User: Which surface of the target does the binder cover?

Model: The target is an archaeal nickel-type superoxide dismutase maturation protease, possibly just one domain of it. The binder, a nanobody, covers a largely hydrophobic patch of strands and the loops beside it, some of them acidic. Structures and outcomes here all come from computer prediction, with nothing measured in a lab.

User: These are the sequences, numbered sequentially along each chain rather than by an antibody scheme.

Target: MSEDSGDTCLVRINGDSMWPTLRDGDEVECDLGAYEKAPPKVGEIVLSIHPLKSSVRVVKRVTRMNEKGQAILEGDNPDPLATTDSHAFGPVSIHLILGRIVTLDEE

Starting binder: EVQLVESGGGLVQPGGSLRLSCAASGGTSSNYIMGWFRQAPGKEREFVAAIIVKYGRAAYADSVKGRFTISADNSKNTAYLQMNSLKPEDTAVYYCAKLNFTLDDDWGQGTLVTVSS

Co-folded model of the target and the binder:
Amino acid sequence: MSEDSGDTCLVRINGDSMWPTLRDGDEVECDLGAYEKAPPKVGEIVLSIHPLKSSVRVVKRVTRMNEKGQAILEGDNPDPLATTDSHAFGPVSIHLILGRIVTLDEE
Amino acid sequence: EVQLVESGGGLVQPGGSLRLSCAASGGTSSNYIMGWFRQAPGKEREFVAAIIVKYGRAAYADSVKGRFTISADNSKNTAYLQMNSLKPEDTAVYYCAKLNFTLDDDWGQGTLVTVSS
């Protein structure tokens, strides 16, 4: 890639909601420019502002886009105790999605 | 250590406007997010707006979209929140924050906005 502009930032993963894809304590790159010109796509892992009343940021996978164009965010971890996702906080408007988590084993 | 100082709060009538400022000092990151949050009495702190400073891309809570505009002046390390068409339900202490991704967020001390007749 010829784009070495420093468009990414490091994000530290807290908790196990994305296990085994991302583990507690992992530091991964987040591309804050990824969605400047295009919306998130199903399958991408995103950094988002929590849609309710929290300053908490969430890192989750986009599993579906609904008919209103909102993203359904879910953790990869199958353990229901390990994640709070769109089942708990509902669909997320794409304007709250800050960036794409960059993974080397993305398919 | 990052220091954040909010200013611009006050008493305003419904339908009025205010402009909040958040001056940041001490940070070294060039690609970061500044945000505004608010807390009304008896309620949890809620998200108002955020801006990715490098790109100028803003996010807004649904309750303020179309009425509030967040902006940043990188040369002054300052974020602004222009609040138009203010309603009594906008009454709250407004906090500026620098959102960190590997550390705890940095928060200002807050500035009170009261919207009342």

Each trial is compared with the parent, the best design so far. With L to T at position 103, is the variant predicted to bind more tightly than the parent?

Model: Yes, more tightly, and it becomes the parent. Neither side chain at this CDR3 position makes steady contact with the target, so the contacts do not explain the gain.

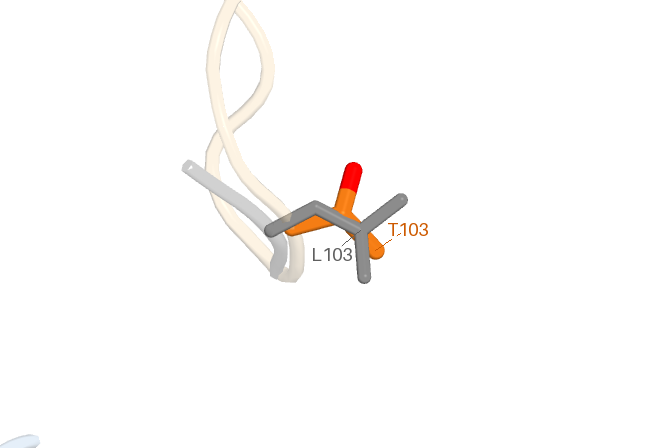
Position 103, L to T, with the old side chain gray and the new one orange; target residues, blue in these close-ups, are too distant to be drawn here. These views use one predicted model apiece and draw its polar contacts as dashes; the description keeps to bonds found in a majority of the models.

User: Could Y to F at position 55 give a tighter predicted hold?

Model: No, the modelled hold stays similar, and the parent is kept. In CDR2, Y55 hydrogen-bonds to target D7 and lies against target L32, G33 and E36. Phenylalanine loses the bond but touches all four, while binder T102 gains a backbone hydrogen bond to target R12. The hydroxyl appears dispensable.

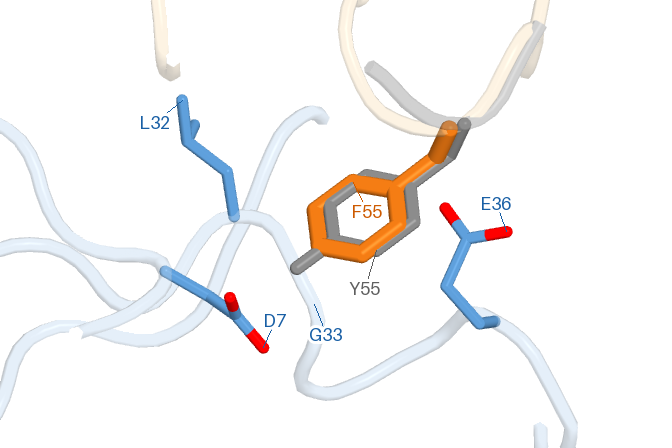
Y to F at position 55, with target D7, L32, G33 and E36.

User: Which direction does predicted binding move with K to H at position 54?

Model: Nowhere; it stays flat, so K54 remains. This CDR2 lysine forms a salt bridge with target D7, whereas histidine only grazes target S5, G6 and D7. Binder Y32 gains contact with target G6, T8 and C9, so the bridge may be either minor or compensated.

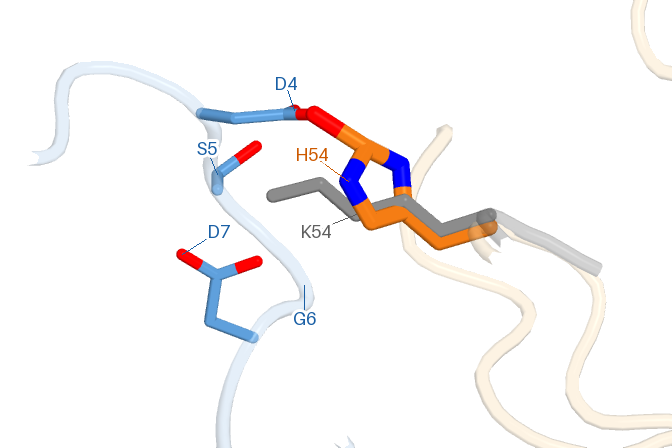
K to H at position 54, with target D4, S5, G6 and D7.

User: How would you categorise the predicted effect of L to P at position 99?

Model: Strongly affinity-reducing in the model, which finds no reliable complex. L99 only brushes target R57, so lost contact explains little. Proline restricts the backbone and may distort CDR3.

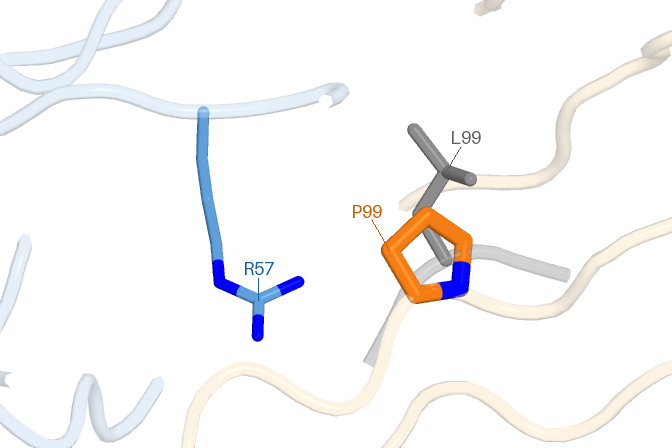
L to P at position 99, with target R57.

User: Should R to A at position 57, together with F to V at position 101, be avoided?

Model: Yes, predicted binding drops sharply, leaving no trustworthy pose. The binder's R57, in CDR2, hydrogen-bonds to the backbone of target L32, I97 and L98 and forms a salt bridge with target E36. F101, in CDR3, rests on target C9, V11, L47, R57 and L98 and pairs backbones with target R12. Both side chains shrink at once, so the blame cannot be divided.

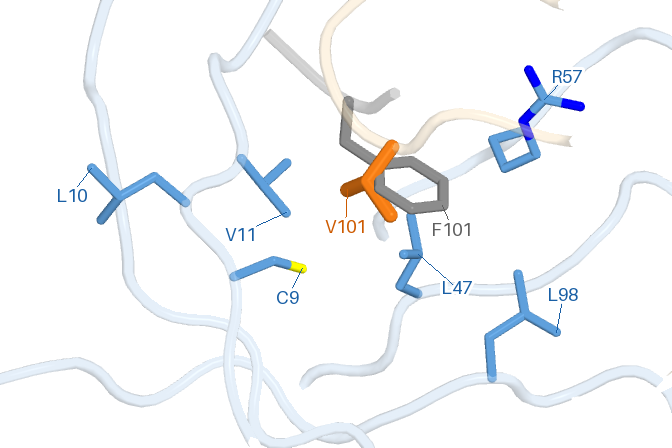
F to V at position 101, with target C9, L10, V11, L47, R57 and L98.

User: With A to L at position 58 and F to W at position 101, is binding predicted to be tighter than the parent's?

Model: No, far less tight, and the model cannot place the binder with confidence. A58 in CDR2 hardly reaches target H95, while F101 sits among the target's strands. Either larger side chain could crowd its surroundings.

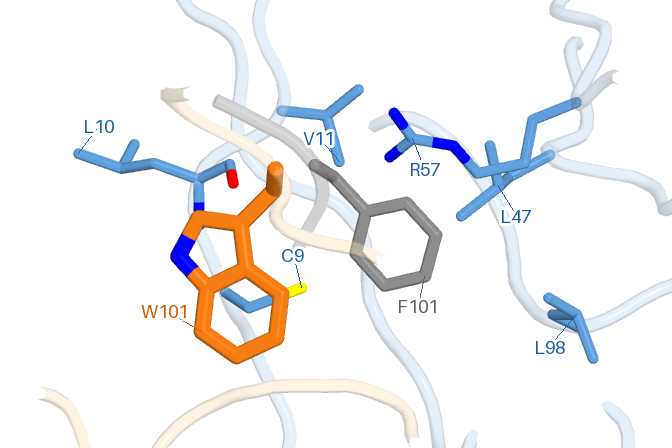
F to W at position 101, with target C9, L10, V11, L47, R57 and L98.

User: Could Y to D at position 55 tighten the predicted hold?

Model: No, the computed hold is much looser, with no dependable pose. Aspartate removes the ring that covers target L32 and G33, and probably brings a negative charge close to target D7 and E36.

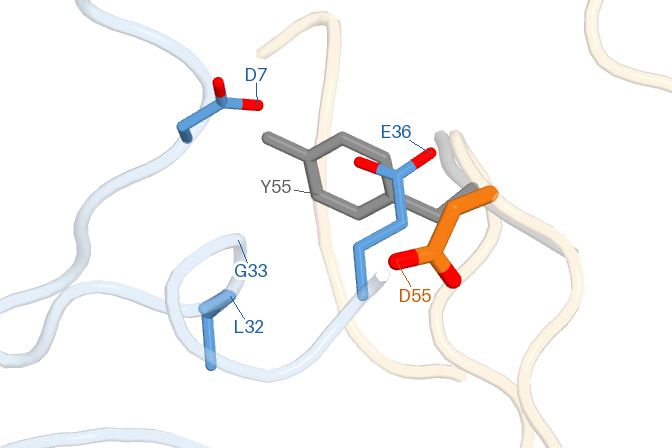
Y to D at position 55, with target D7, L32, G33 and E36.

User: Which way does predicted binding move with Y to Q at position 55?

Model: Downward. Glutamine hydrogen-bonds to the backbone of target L32 but gives up tyrosine's packing and its bond to target D7. Other contacts rearrange, with binder I33 losing target L32. Since phenylalanine is tolerated, glutamine is worse and aspartate far worse, this site seems to want a ring and to dislike negative charge.

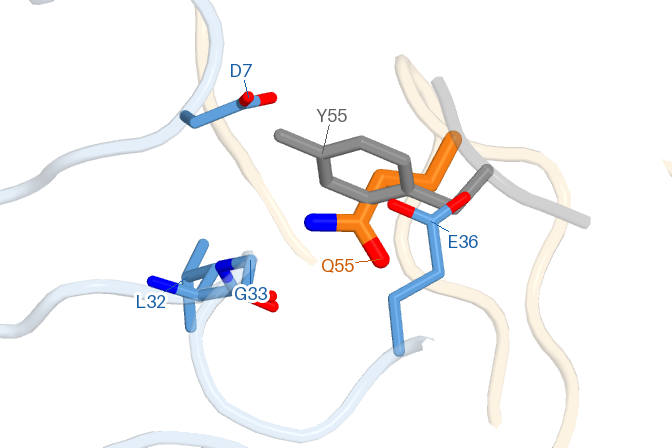
Y to Q at position 55, with target D7, L32, G33 and E36.

User: Categorise R to Y at position 57 by its predicted effect on affinity.

Model: Affinity-reducing, as modelled. Tyrosine lies against target Y35 and E36 and keeps a hydrogen bond to the backbone of target I97. It loses the bonds to target L32 and L98 and the salt bridge with target E36. Arginine probably fits because its charged tip can donate several hydrogen bonds at once.

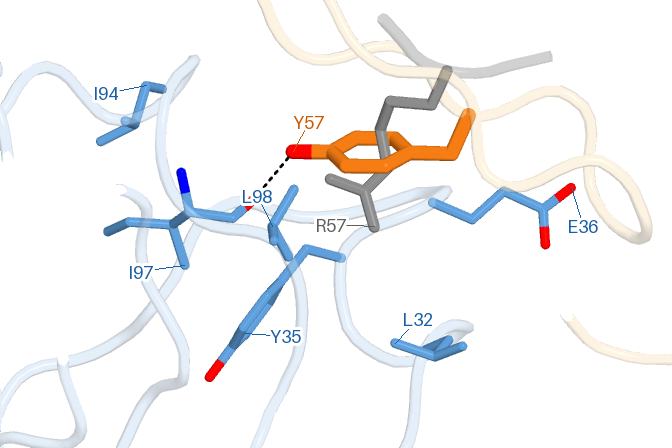
R to Y at position 57, with target L32, Y35, E36, I94, I97 and L98.

User: Should T to V at position 103, with D to Q at position 105, be avoided?

Model: No, the pair boosts predicted binding, and both substitutions enter the parent. In CDR3, V103 now lightly touches target R57, while Q105 gives up aspartate's salt bridge to that arginine and has no steady contact. A hydrogen bond to target R57 also passes from the backbone of binder N100 to that of F101. The loop may settle better, but neither substitution can be credited alone.

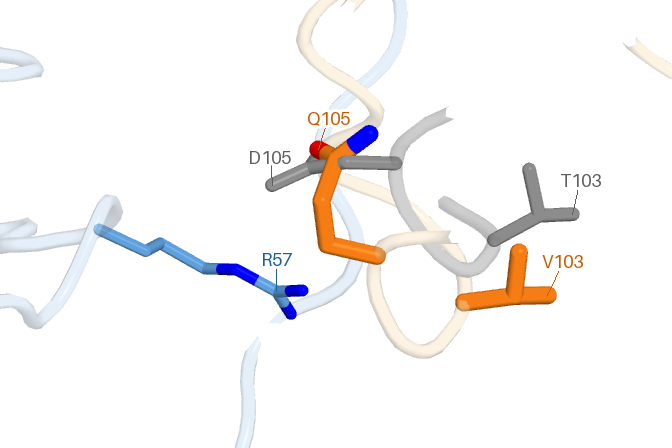
T to V at position 103 and D to Q at position 105, with target R57.

User: With Y to H at position 55 and F to Q at position 101, is the variant predicted to bind more tightly?

Model: No, much less tightly, and no convincing complex emerges. Y55's packing around target L32 and F101's around target V11 and L47 are both entrusted to more polar side chains. Either change could be responsible.

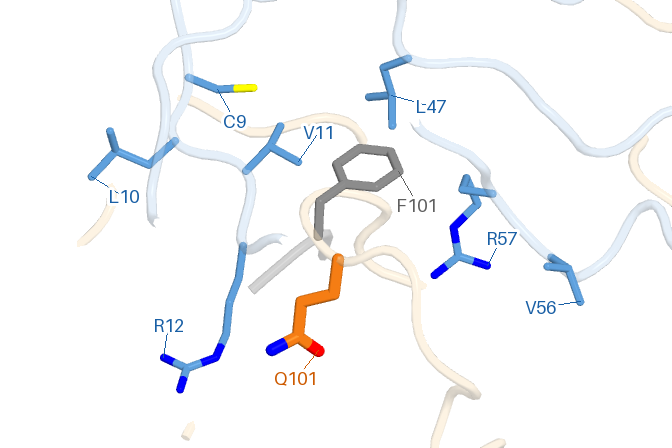
F to Q at position 101, with target C9, L10, V11, R12, L47, V56 and R57.

User: Could Y to A at position 32 give a tighter predicted hold?

Model: Yes, a tighter hold in the model, and this becomes the parent. Y32 in CDR1 has no steady target contact, while alanine just reaches target G6, T8 and L32. Binder K54 gains packing against target G6 and D7, though binder N31 loses a hydrogen bond to target G6. Less bulk may let the loops sit closer.

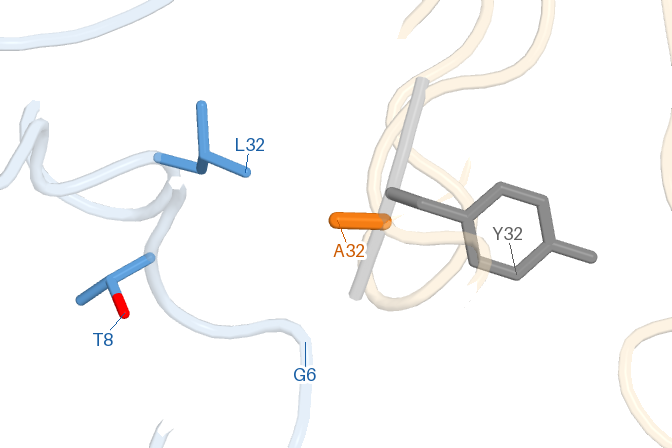
Y to A at position 32, with target G6, T8 and L32.

User: Which direction does predicted binding take with I to L at position 33?

Model: Downward, so I33 stays. This CDR1 residue contacts target L32, and leucine adds target L98. However, binder I52 loses its packing on L98, and binder T102 its packing on target R12. Leucine's different branching may displace its neighbours.

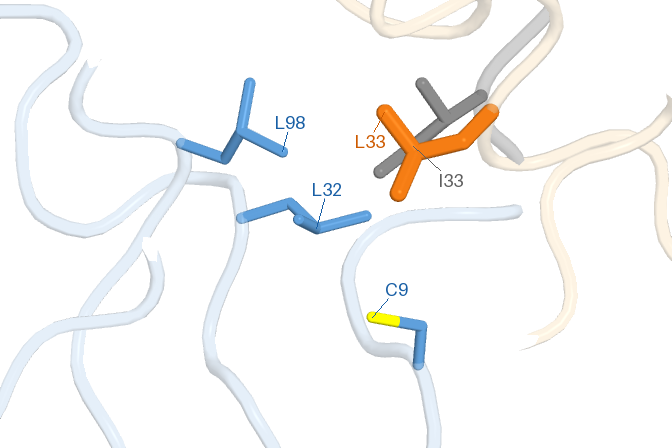
I to L at position 33, with target C9, L32 and L98.

User: How does the model categorise I to A at position 52?

Model: Strongly affinity-reducing, with no credible predicted pose. I52 in CDR2 sits against target L32 and L98. Alanine is probably too short to reach them and leaves a hydrophobic gap.

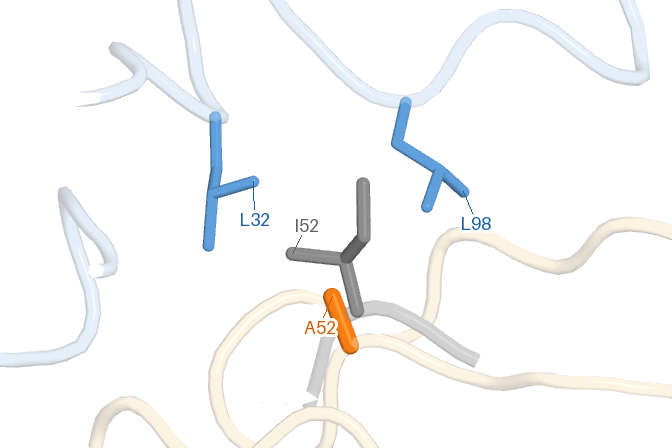
I to A at position 52, laid onto the parent's pose, with target L32 and L98.

User: Should Y to F at position 55, with T to Y at position 102, be avoided?

Model: Yes, predicted binding drops. F55 still covers target L32, G33 and E36, without the bond to D7. T102 in CDR3 lies along target L10, V11 and R12, but tyrosine only skims target R57. The binder shifts, and F101 loses target C9 and its backbone pairing with target R12. Since F55 alone is neutral in an earlier parent, the bulky Y102 is the likelier cause.

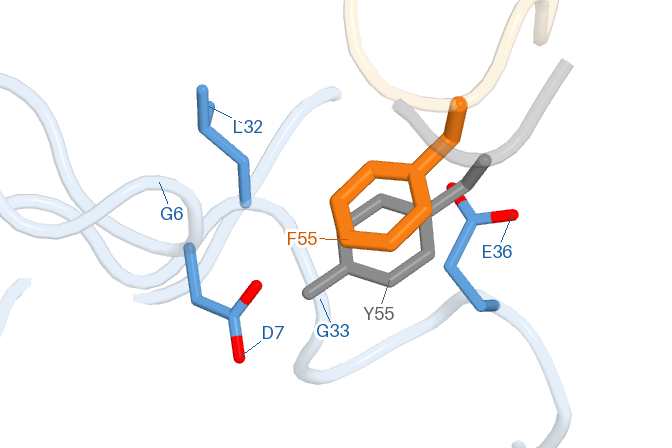
Y to F at position 55, with target G6, D7, L32, G33 and E36.

User: With F to L at position 101, is binding predicted to be tighter than the parent's?

Model: No, far less tight. The pose shifts, and leucine keeps only a faint touch on target R57, losing phenylalanine's packing and backbone hydrogen bonds. This substitution isolates position 101 and suggests that hydrophobicity alone is insufficient: the broad, flat ring seems to matter.

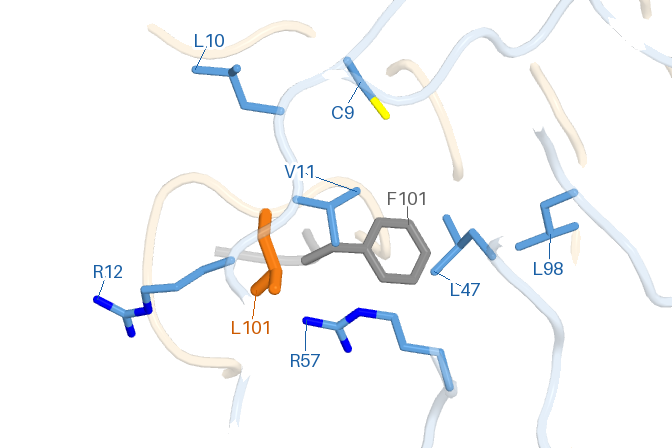
F to L at position 101, with target C9, L10, V11, R12, L47, R57 and L98.

User: Could I to V at position 33, with T to V at position 102, tighten the predicted hold?

Model: No, the computed hold stays similar, and the parent is unchanged. V33 still meets target L32. V102 still lies along target L10, V11 and R12, though without the backbone hydrogen bond to R12. Valine branches next to the backbone like both residues it replaces, which may preserve the fit.

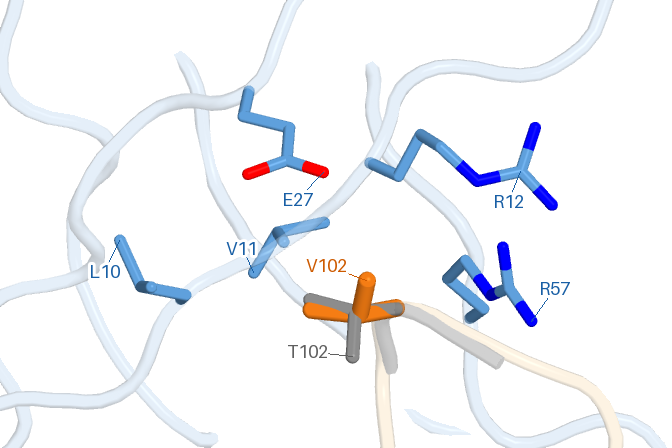
T to V at position 102, with target L10, V11, R12, E27 and R57.

User: Which way does predicted binding move with R to F at position 57 and F to D at position 101?

Model: Steeply downward, with no reliable pose. Phenylalanine cannot supply the hydrogen bonds or salt bridge of the binder's R57, and aspartate puts a charge where F101 meets target V11, L47 and L98. Both plausibly contribute.

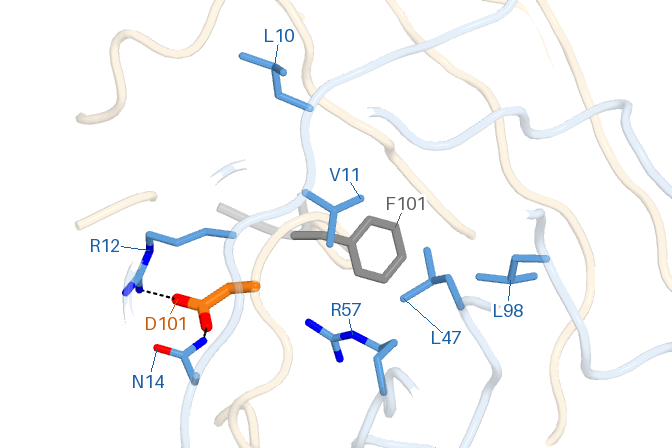
F to D at position 101, with target L10, V11, R12, N14, L47, R57 and L98.

User: Which design is best overall?

Model: The one carrying Y to A at position 32, L to V at position 103 (by way of T) and D to Q at position 105. It has a confidently modelled interface and is predicted to bind far better than the start.

Final binder: EVQLVESGGGLVQPGGSLRLSCAASGGTSSNAIMGWFRQAPGKEREFVAAIIVKYGRAAYADSVKGRFTISADNSKNTAYLQMNSLKPEDTAVYYCAKLNFTVDQDWGQGTLVTVSS

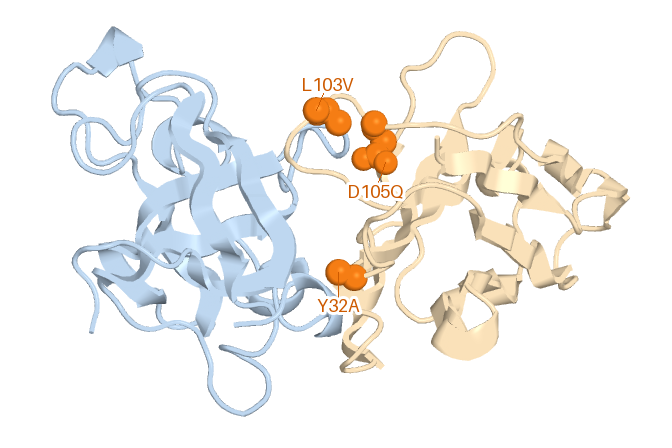
The whole final complex, with the target pale blue, the binder pale orange and the side chains that differ from the start as orange spheres.

User: What does this target want from a binder?

Model: The predictions favor phenylalanine at binder position 101, on the strand patch around target V11 and L47, and a large hydrophobic side chain such as isoleucine at 52, against target L32 and L98. They favor arginine at 57, pairing with target E36 and the nearby backbone, and tyrosine or phenylalanine at 55. Compact, beta-branched side chains seem to suit 33 and 102.

The predicted gains come at the margins, from alanine at 32 and the substitutions at 103 and 105, and the salt bridges from 54 and 105 appear expendable. The predictions argue against proline at 99, aspartate or glutamine at 55, leucine at 33 and probably a bulky ring at 102, as well as against replacing I52, R57 or F101 in the binder.